Engineer: The target is a plant kinesin motor protein-like protein, and the site is a helical face where small alanines and serines lie among arginines, a valine and a phenylalanine. How does a minibinder cover the nonpolar patches while accommodating the charges?

The target sequence is MASSQNTSDTSSRQYETTEPSLDENIDALLEEEETLITAHRKEIEDTMEIVHEEMKLLAKVDRPGSMIDNYVTQLSFVLSRKAAGLVSLQARLARFQHRLKEQEILSRKRVPR

The starting binder is DIKELIEIAETLAQAADEVDDDDDDTDFLIILVAQAFLDDLEATAATSSPEDKPILNSLAEALRKLIEELRDRRRRRR

Here is the predicted structure of the unmutated complex.
């Protein structure tokens, strides 16, 4: 459903509006995509460090004299570290998905296929 | 060690800042993770050295404030 097409009134005037142009929306979306990809790369790097630490933790638990309380405490912090990273990336992903849906809706209303 | 715990708290705070205005589910997930981490911090602070205890308690207080802020955010949505 086309909301409004007014070709005679706004095409030749310069004034500040709160609505960004289509080019500005696409540029912002591409920038946010790059930020999301950067965050994903960092999450992978952090995950590899966490896995390395987990392997050390398991190697220690198999040794004579290992303390169950230390294993539980360290595992709990490892899990907190994993969960924090995942939730951070999920928040960015959810935000980007919302922006994509908004842009898709705007494109259907304005741009011919 | 302590630096790692600070980084976890900072990651949770950053995640909360990235949550979209109507993403109630992600706010809830952050609360769950932050609460579990807070419980671990409090237990660790109880048995920690006098040098580490004030730092751990300060970090726990920051997490309490973050959790309360997120709970307020969810209440404002209804």
């Amino acid at each position: 459903m086309a909301s409004s097409q007014n070709t005679s009134d706004t095409s030749s005037r310069q004034y500040e509006t709160t609505e960004p142009s289509l080019d500005e929306n696409i540029d912002a979306l591409l920038e946010e995509e790059e930020t999301l990809i950067t965050a994903h790369r960092k999450e992978i790097e952090d995950t590899m460090e966490i896995v390395h630490e987990e392997m050390k933790l398991l190697a220690k638990v198999d040794r004579p004299g290992s303390m169950i309380d230390n294993y539980v405490t360290q595992l709990s912090f490892v899990l907190s570290r994993k969960a924090a990273g995942l939730v951070s990336l999920q928040a960015r992903l959810a935000r980007f998905q919302h922006r994509l849906k908004e842009q898709e809706i705007l494109s259907r209303k304005r741009v011919p296929r | 060690d302590i630096k790692e715990l600070i980084e976890i708290a900072e990651t949770l705070a950053q995640a909360a800042d990235e949550v979209d205005d109507d993403d109630d589910d992600t706010d809830f997930l952050i609360i769950l993770v932050a609460q579990a981490f807070l419980d671990d911090l409090e237990a660790t602070a109880a048995t920690s050295s006098p040098e580490d205890k004030p730092i751990l308690n300060s970090l726990a207080e920051a997490l309490r404030k973050l959790i309360e802020e997120l709970r307020d955010r969810r209440r404002r949505r209804r």

Analyst: It lays two helices and their connecting loop against that face. All structures and binding outcomes here come from computation, not measurement. Substituted positions belong to the binder, and the residues they touch belong to the target. Each mutant is compared with the parent sequence, the best design up to that point.

Engineer: In helix 1, Glu4 forms a salt bridge with Arg81. In helix 2, Leu29 grazes Val87. What do E4D and L29I do?

Analyst: Computed binding goes down. Ile29 rests against Val87, but the shorter Asp4 loses the bridge and sits near the target's Glu53, while binder Glu7 approaches target Asp46. Poorer charge pairing probably outweighs the added packing.

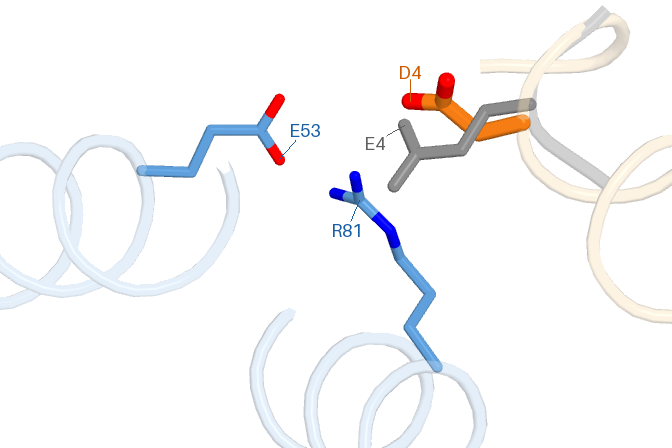
E4D beside target Glu53 and Arg81, with the old side chain gray, the new one orange and target residues blue. The close-ups each come from a single predicted structure, whose polar contacts are dashed; a bond that most other predictions lack is treated as absent in the text.

Engineer: How about L12V, Q14L, L29I and F37W? Leu12 meets Ala84 and Phe37 covers Phe77 and Ser80, while Gln14 and Leu29 skim Arg92 and Val87.

Analyst: The predicted loss is large, with no reliable binding arrangement. Shrinking one packing residue while enlarging another may spoil the fit.

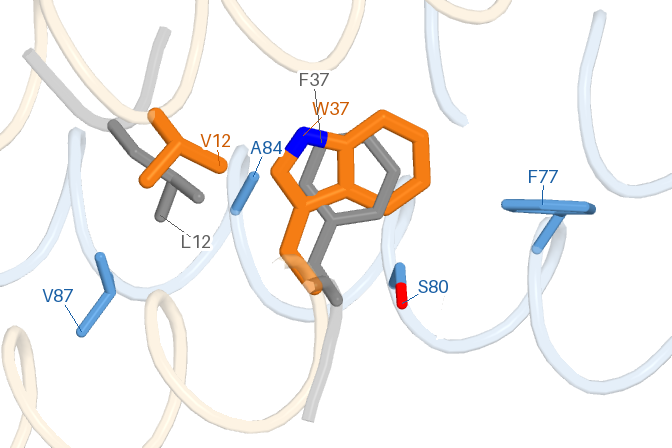
F37W and L12V overlaid on the parent's pose, near target Phe77, Ser80 and Ala84.

Engineer: Take I8E, E18N, V19R and D40L. Ile8 lies against Arg81, Glu18 pairs with Arg92, loop residue Val19 brushes Ala91, and Asp40 hydrogen-bonds to Ser76 while touching Phe77.

Analyst: Computed binding drops sharply, and the binder's placement is uncertain. Leucine's side chain cannot keep that hydrogen bond, one of several possible causes.

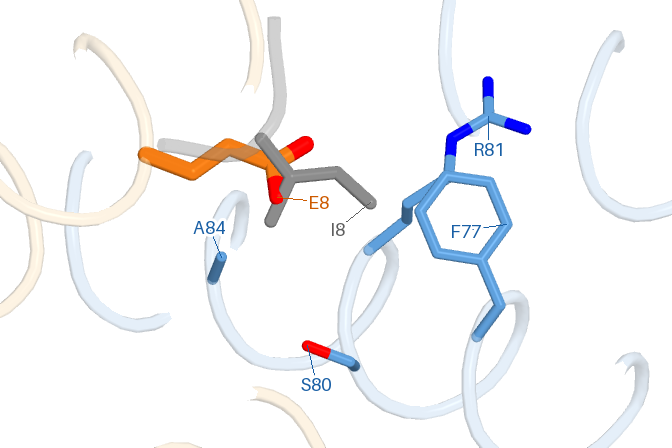
I8E near target Phe77, Arg81 and Ala84.

Engineer: And A15R, V33L, F37S and D40Q? Ala15 nestles against Val87 and Ser88, Val33 meets Ala83, and the other two share Phe77.

Analyst: They are predicted to impair binding severely. No dependable pose emerges, but arginine may crowd the alanine's spot, and serine gives up aromatic packing.

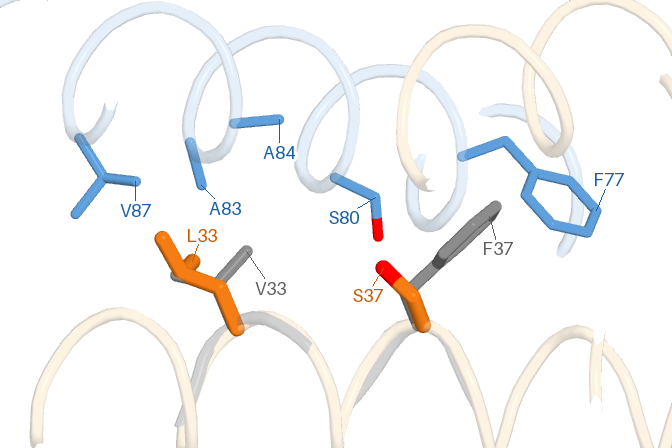
V33L and F37S overlaid on the parent's pose, near target Phe77, Ser80 and Ala83.

Engineer: Along helix 2, Thr26 touches Ala91, Ile30 touches Val87, Asp40 bonds to Ser76 and Thr44 grazes Phe77. What of T26R, I30L, D40Y and T44S?

Analyst: A large predicted loss follows, without a clear docking position. Arginine and tyrosine may be too bulky here.

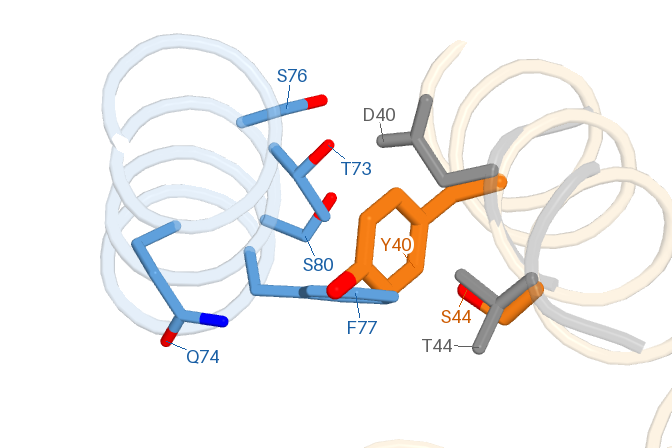
D40Y and T44S overlaid on the parent's pose, near target Thr73, Ser76 and Phe77.

Engineer: L5K, A15L and D40Q change residues touching Phe77, Val87 and Ser76, respectively. What happens?

Analyst: Computed binding falls steeply, leaving the contacts unresolved. Lysine brings charge toward an aromatic ring, and leucine may overfill position 15.

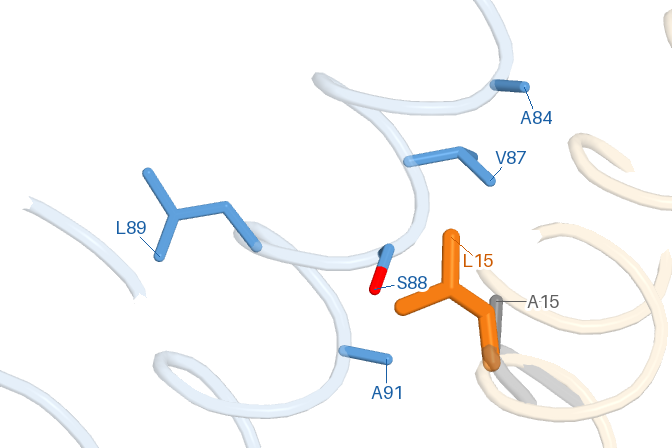
A15L overlaid on the parent's pose, near target Val87 and Ser88.

Engineer: What about L5I, I8L and L12M, where helix 1 meets Phe77, Arg81 and Ala84?

Analyst: They are predicted to diminish binding greatly, with no trustworthy pose. All three stay hydrophobic, so shape apparently matters too.

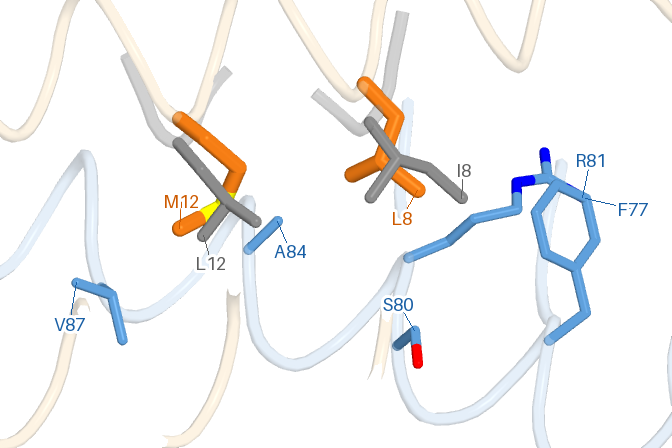
I8L and L12M near target Arg81 and Ala84.

Engineer: And L5E with V33Q, at the contacts with Phe77 and Ala83?

Analyst: Computed binding goes far down, and the complex is poorly defined. Burying polar groups against these nonpolar partners is probably costly.

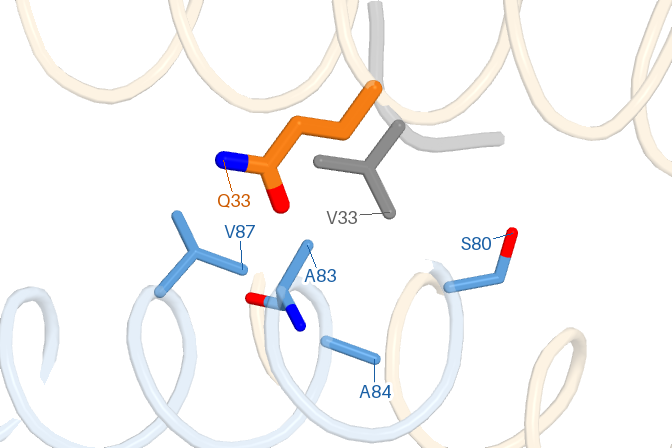
V33Q near target Ala83 and Ala84.

Engineer: Consider E4M, L5V, A15Q and F37I. Glu4 pairs with Arg81, Ala15 meets Val87 and Ser88, and Leu5 and Phe37 contact Phe77.

Analyst: That is a heavy predicted loss, with no secure placement. Removing the salt bridge and trimming two partners of Phe77 could both contribute.

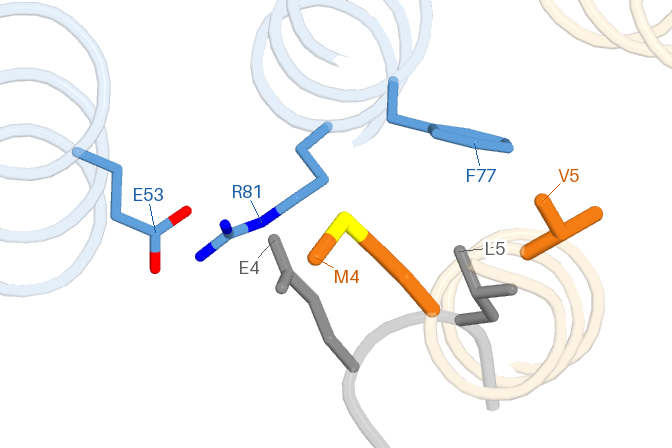
E4M and L5V near target Glu53, Phe77 and Arg81.

Engineer: How do I8T and Q14D fare? Ile8 leans on Arg81, and Gln14 just reaches Arg92.

Analyst: Computed binding goes up, and this mutant becomes the parent sequence. Thr8 still touches Arg81, while Asp14 has no steady partner, so the contacts don't explain the gain. Extra negative charge might suit this arginine-rich face.

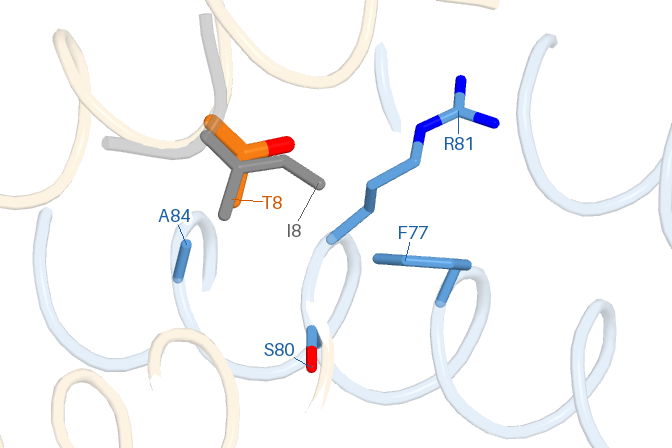
I8T near target Ser80, Arg81 and Ala84.

Engineer: Glu18 now touches Arg92 and pairs with Arg95. What of E18D, L29A, I30K and F37I, where Leu29 and Ile30 border Val87 and Phe37 covers Phe77?

Analyst: They are predicted to impair binding badly, and the pose is uncertain. Lysine against Val87 and the missing aromatic ring are plausible causes.

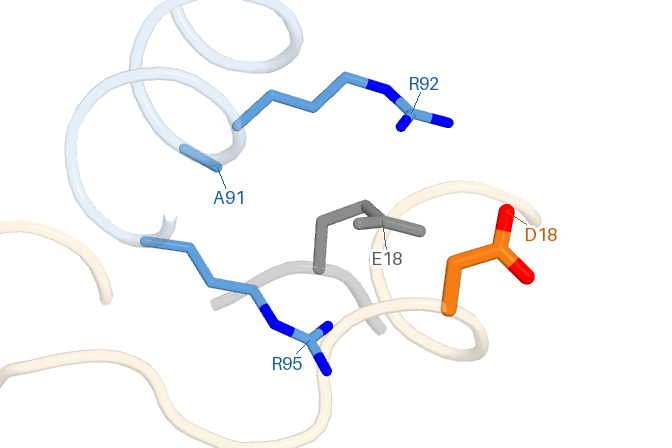
E18D overlaid on the parent's pose, near target Arg92 and Arg95.

Engineer: Thr11 sits on Ala84, while Asp21 in the loop has no steady partner. What do T11N and D21H give?

Analyst: A large predicted loss. Asn11 only skims Ala84, Gly85 and Ser88, His21 finds no partner, and binder Glu7 nears target Asp46. Looser packing at position 11 and repulsion may outweigh new contacts from binder Glu18 and Val33.

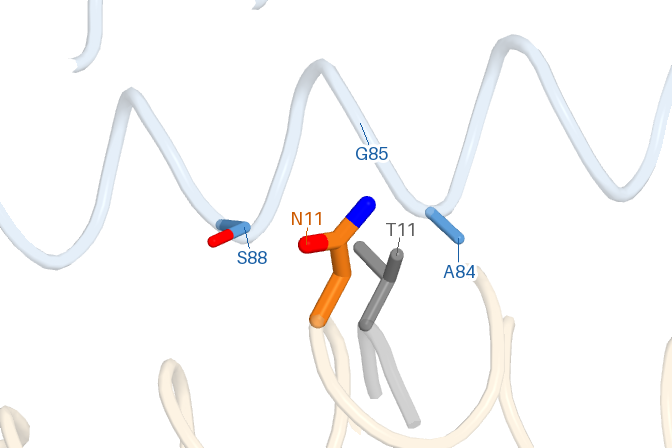
T11N near target Ala84, Gly85 and Ser88.

Engineer: E4Q, T11N and D40N put amides at the contacts with Arg81, Ala84 and Ser76. With what result?

Analyst: Computed binding declines sharply, with no reliable pose. Gln4 cannot form a salt bridge, and T11N again accompanies a loss, though neither is isolated.

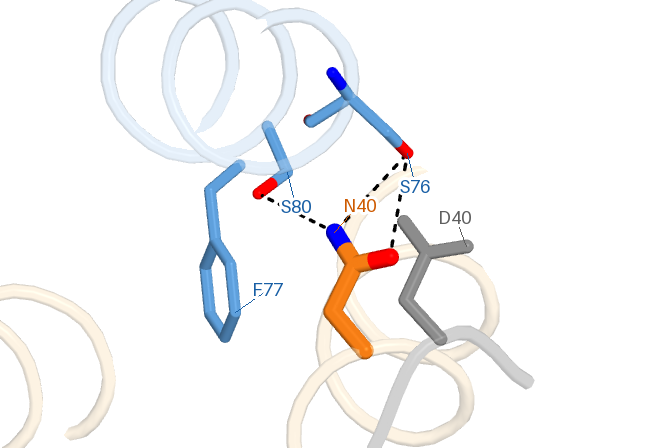
D40N near target Ser76, Phe77 and Ser80.

Engineer: And A15L, I30V, F37L and L41I? The first two positions contact Val87, the other two Phe77.

Analyst: They are predicted to diminish binding greatly. The arrangement is unresolved, but added bulk at position 15 and smaller residues at 30 and 37 could make the surface uneven.

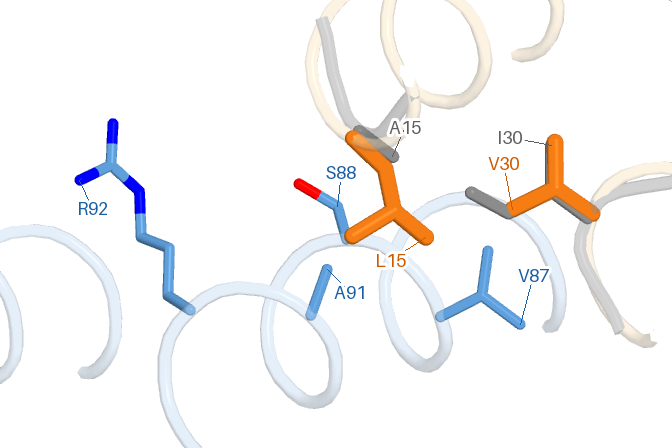
A15L and I30V overlaid on the parent's pose, near target Val87 and Ser88.

Engineer: Leu5 meets Phe77, Ala15 meets Val87 and Ser88, and Val19 brushes Ala91. How about L5Y, A15D and V19Q?

Analyst: Computed binding plunges, and no clear pose remains. Aspartate may bury a charge where only a methyl group sits in the parent sequence.

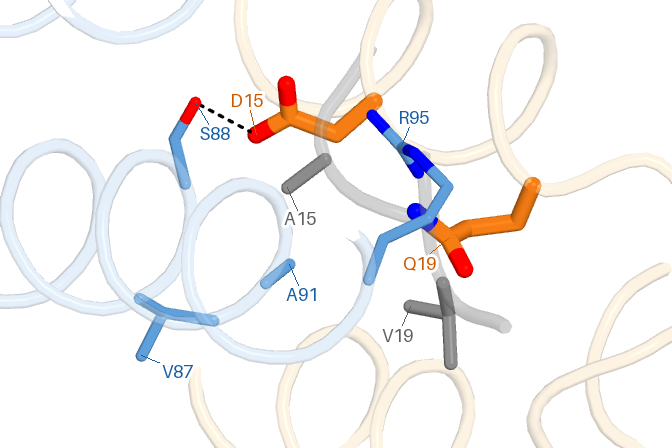
A15D and V19Q near target Val87, Ser88 and Ala91.

Engineer: What about E18V, D20Y and D23N? Glu18 touches Arg92 and pairs with Arg95. In the loop, Asp20 lies against Arg95 and His98, and Asp23 grazes Ala94.

Analyst: They are predicted to boost binding greatly, and all three carry forward. Val18 contacts Ala91, Arg92 and Arg95, Tyr20 spans Ala94, Arg95 and His98, and Asn23 still grazes Ala94. Broader coverage of the alanines and the arginines' hydrocarbon stems probably more than repays the lost salt bridge.

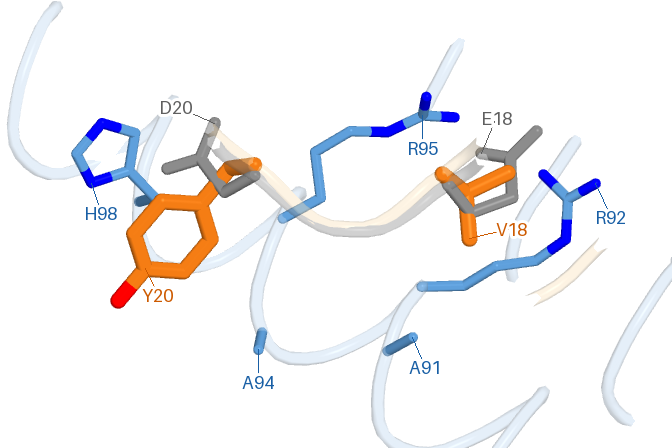
E18V and D20Y near target Ala91, Arg92, Ala94, Arg95 and His98.

Engineer: Here Thr8 touches Arg81 and Thr44 touches Phe77. What do T8P and T44A do?

Analyst: The predicted loss is large. Both contacts persist, but binder Glu4 stops packing against Arg81, and binder Glu7 pairs with target Lys42 while nearing target Asp46. Proline, lacking a backbone amide hydrogen, may distort helix 1.

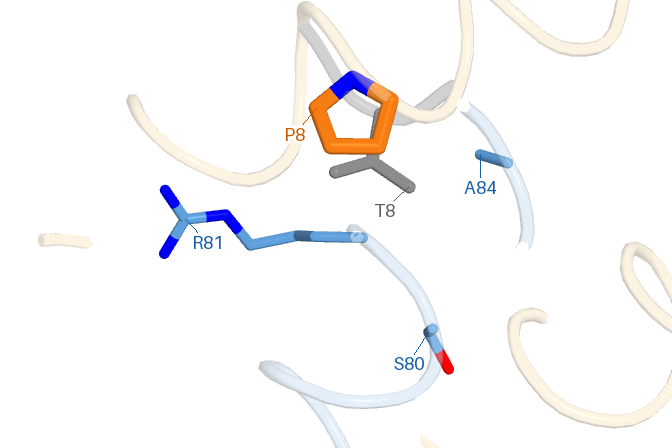
T8P near target Ser80, Arg81 and Ala84.

Engineer: And V33Y with L41M, where helix 2 meets Ala83 and Phe77?

Analyst: Computed binding goes down steeply, without a dependable pose. Tyrosine may not fit the space over Ala83.

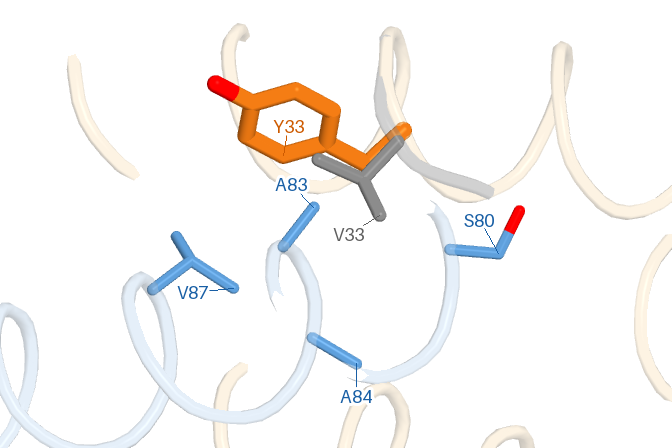
V33Y near target Ser80, Ala83 and Val87.

Engineer: Consider L5Y, V18N, L29N and D40N. Leu5 touches Phe77, Val18 covers Ala91, Arg92 and Arg95, Leu29 skims Val87, and Asp40 bonds to Ser76 beside Phe77.

Analyst: They are predicted to improve binding, and all four are kept. Tyr5 retains Phe77, and Asn29 still skims Val87. Asn18 gives up Ala91 but hydrogen-bonds to Arg95, while Asn40 adds a bond to Thr73's backbone. Binder Glu4 gains Phe77 as binder Thr8 loses Arg81. The new hydrogen bonds may explain the gain. Tyr5, Asn18 and Asn40 each also occur in mutants with large predicted losses, so the accompanying residues evidently matter.

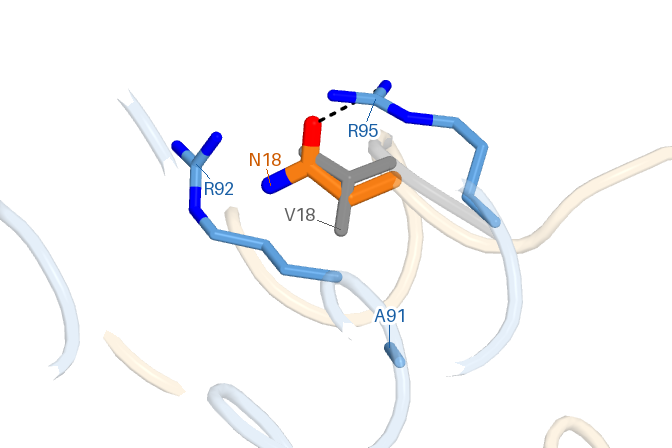
V18N near target Ala91, Arg92 and Arg95.

Engineer: Which design comes out best overall?

Analyst: That one, with a large predicted gain over the start. It carries L5Y, I8T, Q14D, E18N, D20Y, D23N, L29N and D40N.

Its sequence is DIKEYIETAETLADAADNVYDDNDDTDFNIILVAQAFLDNLEATAATSSPEDKPILNSLAEALRKLIEELRDRRRRRR

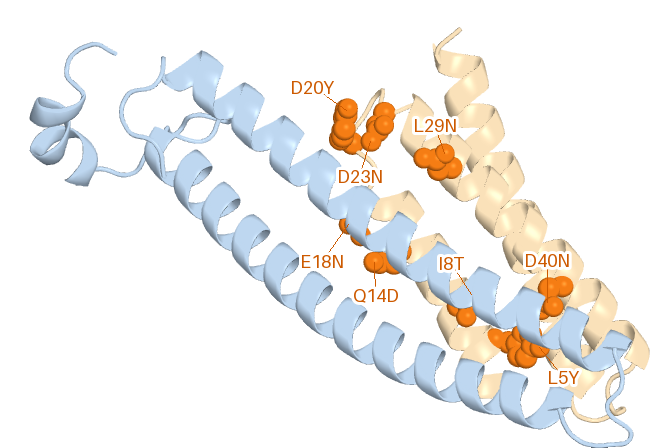
The final complex, with the target pale blue, the binder pale orange and side chains that differ from the start as orange spheres.

Engineer: So what does this target want from a binder?

Analyst: The predictions favor a closely fitted middle, with binder Thr11, Leu12, Ala15, Thr26, Ile30 and Val33 covering the target from Ala83 to Ala91. At one end, they favor binder Tyr5 and Phe37 against Phe77, a glutamate at position 4 long enough to reach Arg81, and a short hydrogen-bonding side chain at 40. At the other, they favor an aromatic residue at 20 across Ala94, Arg95 and His98, with neutral valine or asparagine at 18.

They disfavor enlarging binder Ala15 or Val33, replacing Phe37 or Thr11, charging position 5 or 30, and putting proline in helix 1. Every mutant combines substitutions, so each of these preferences is an inference.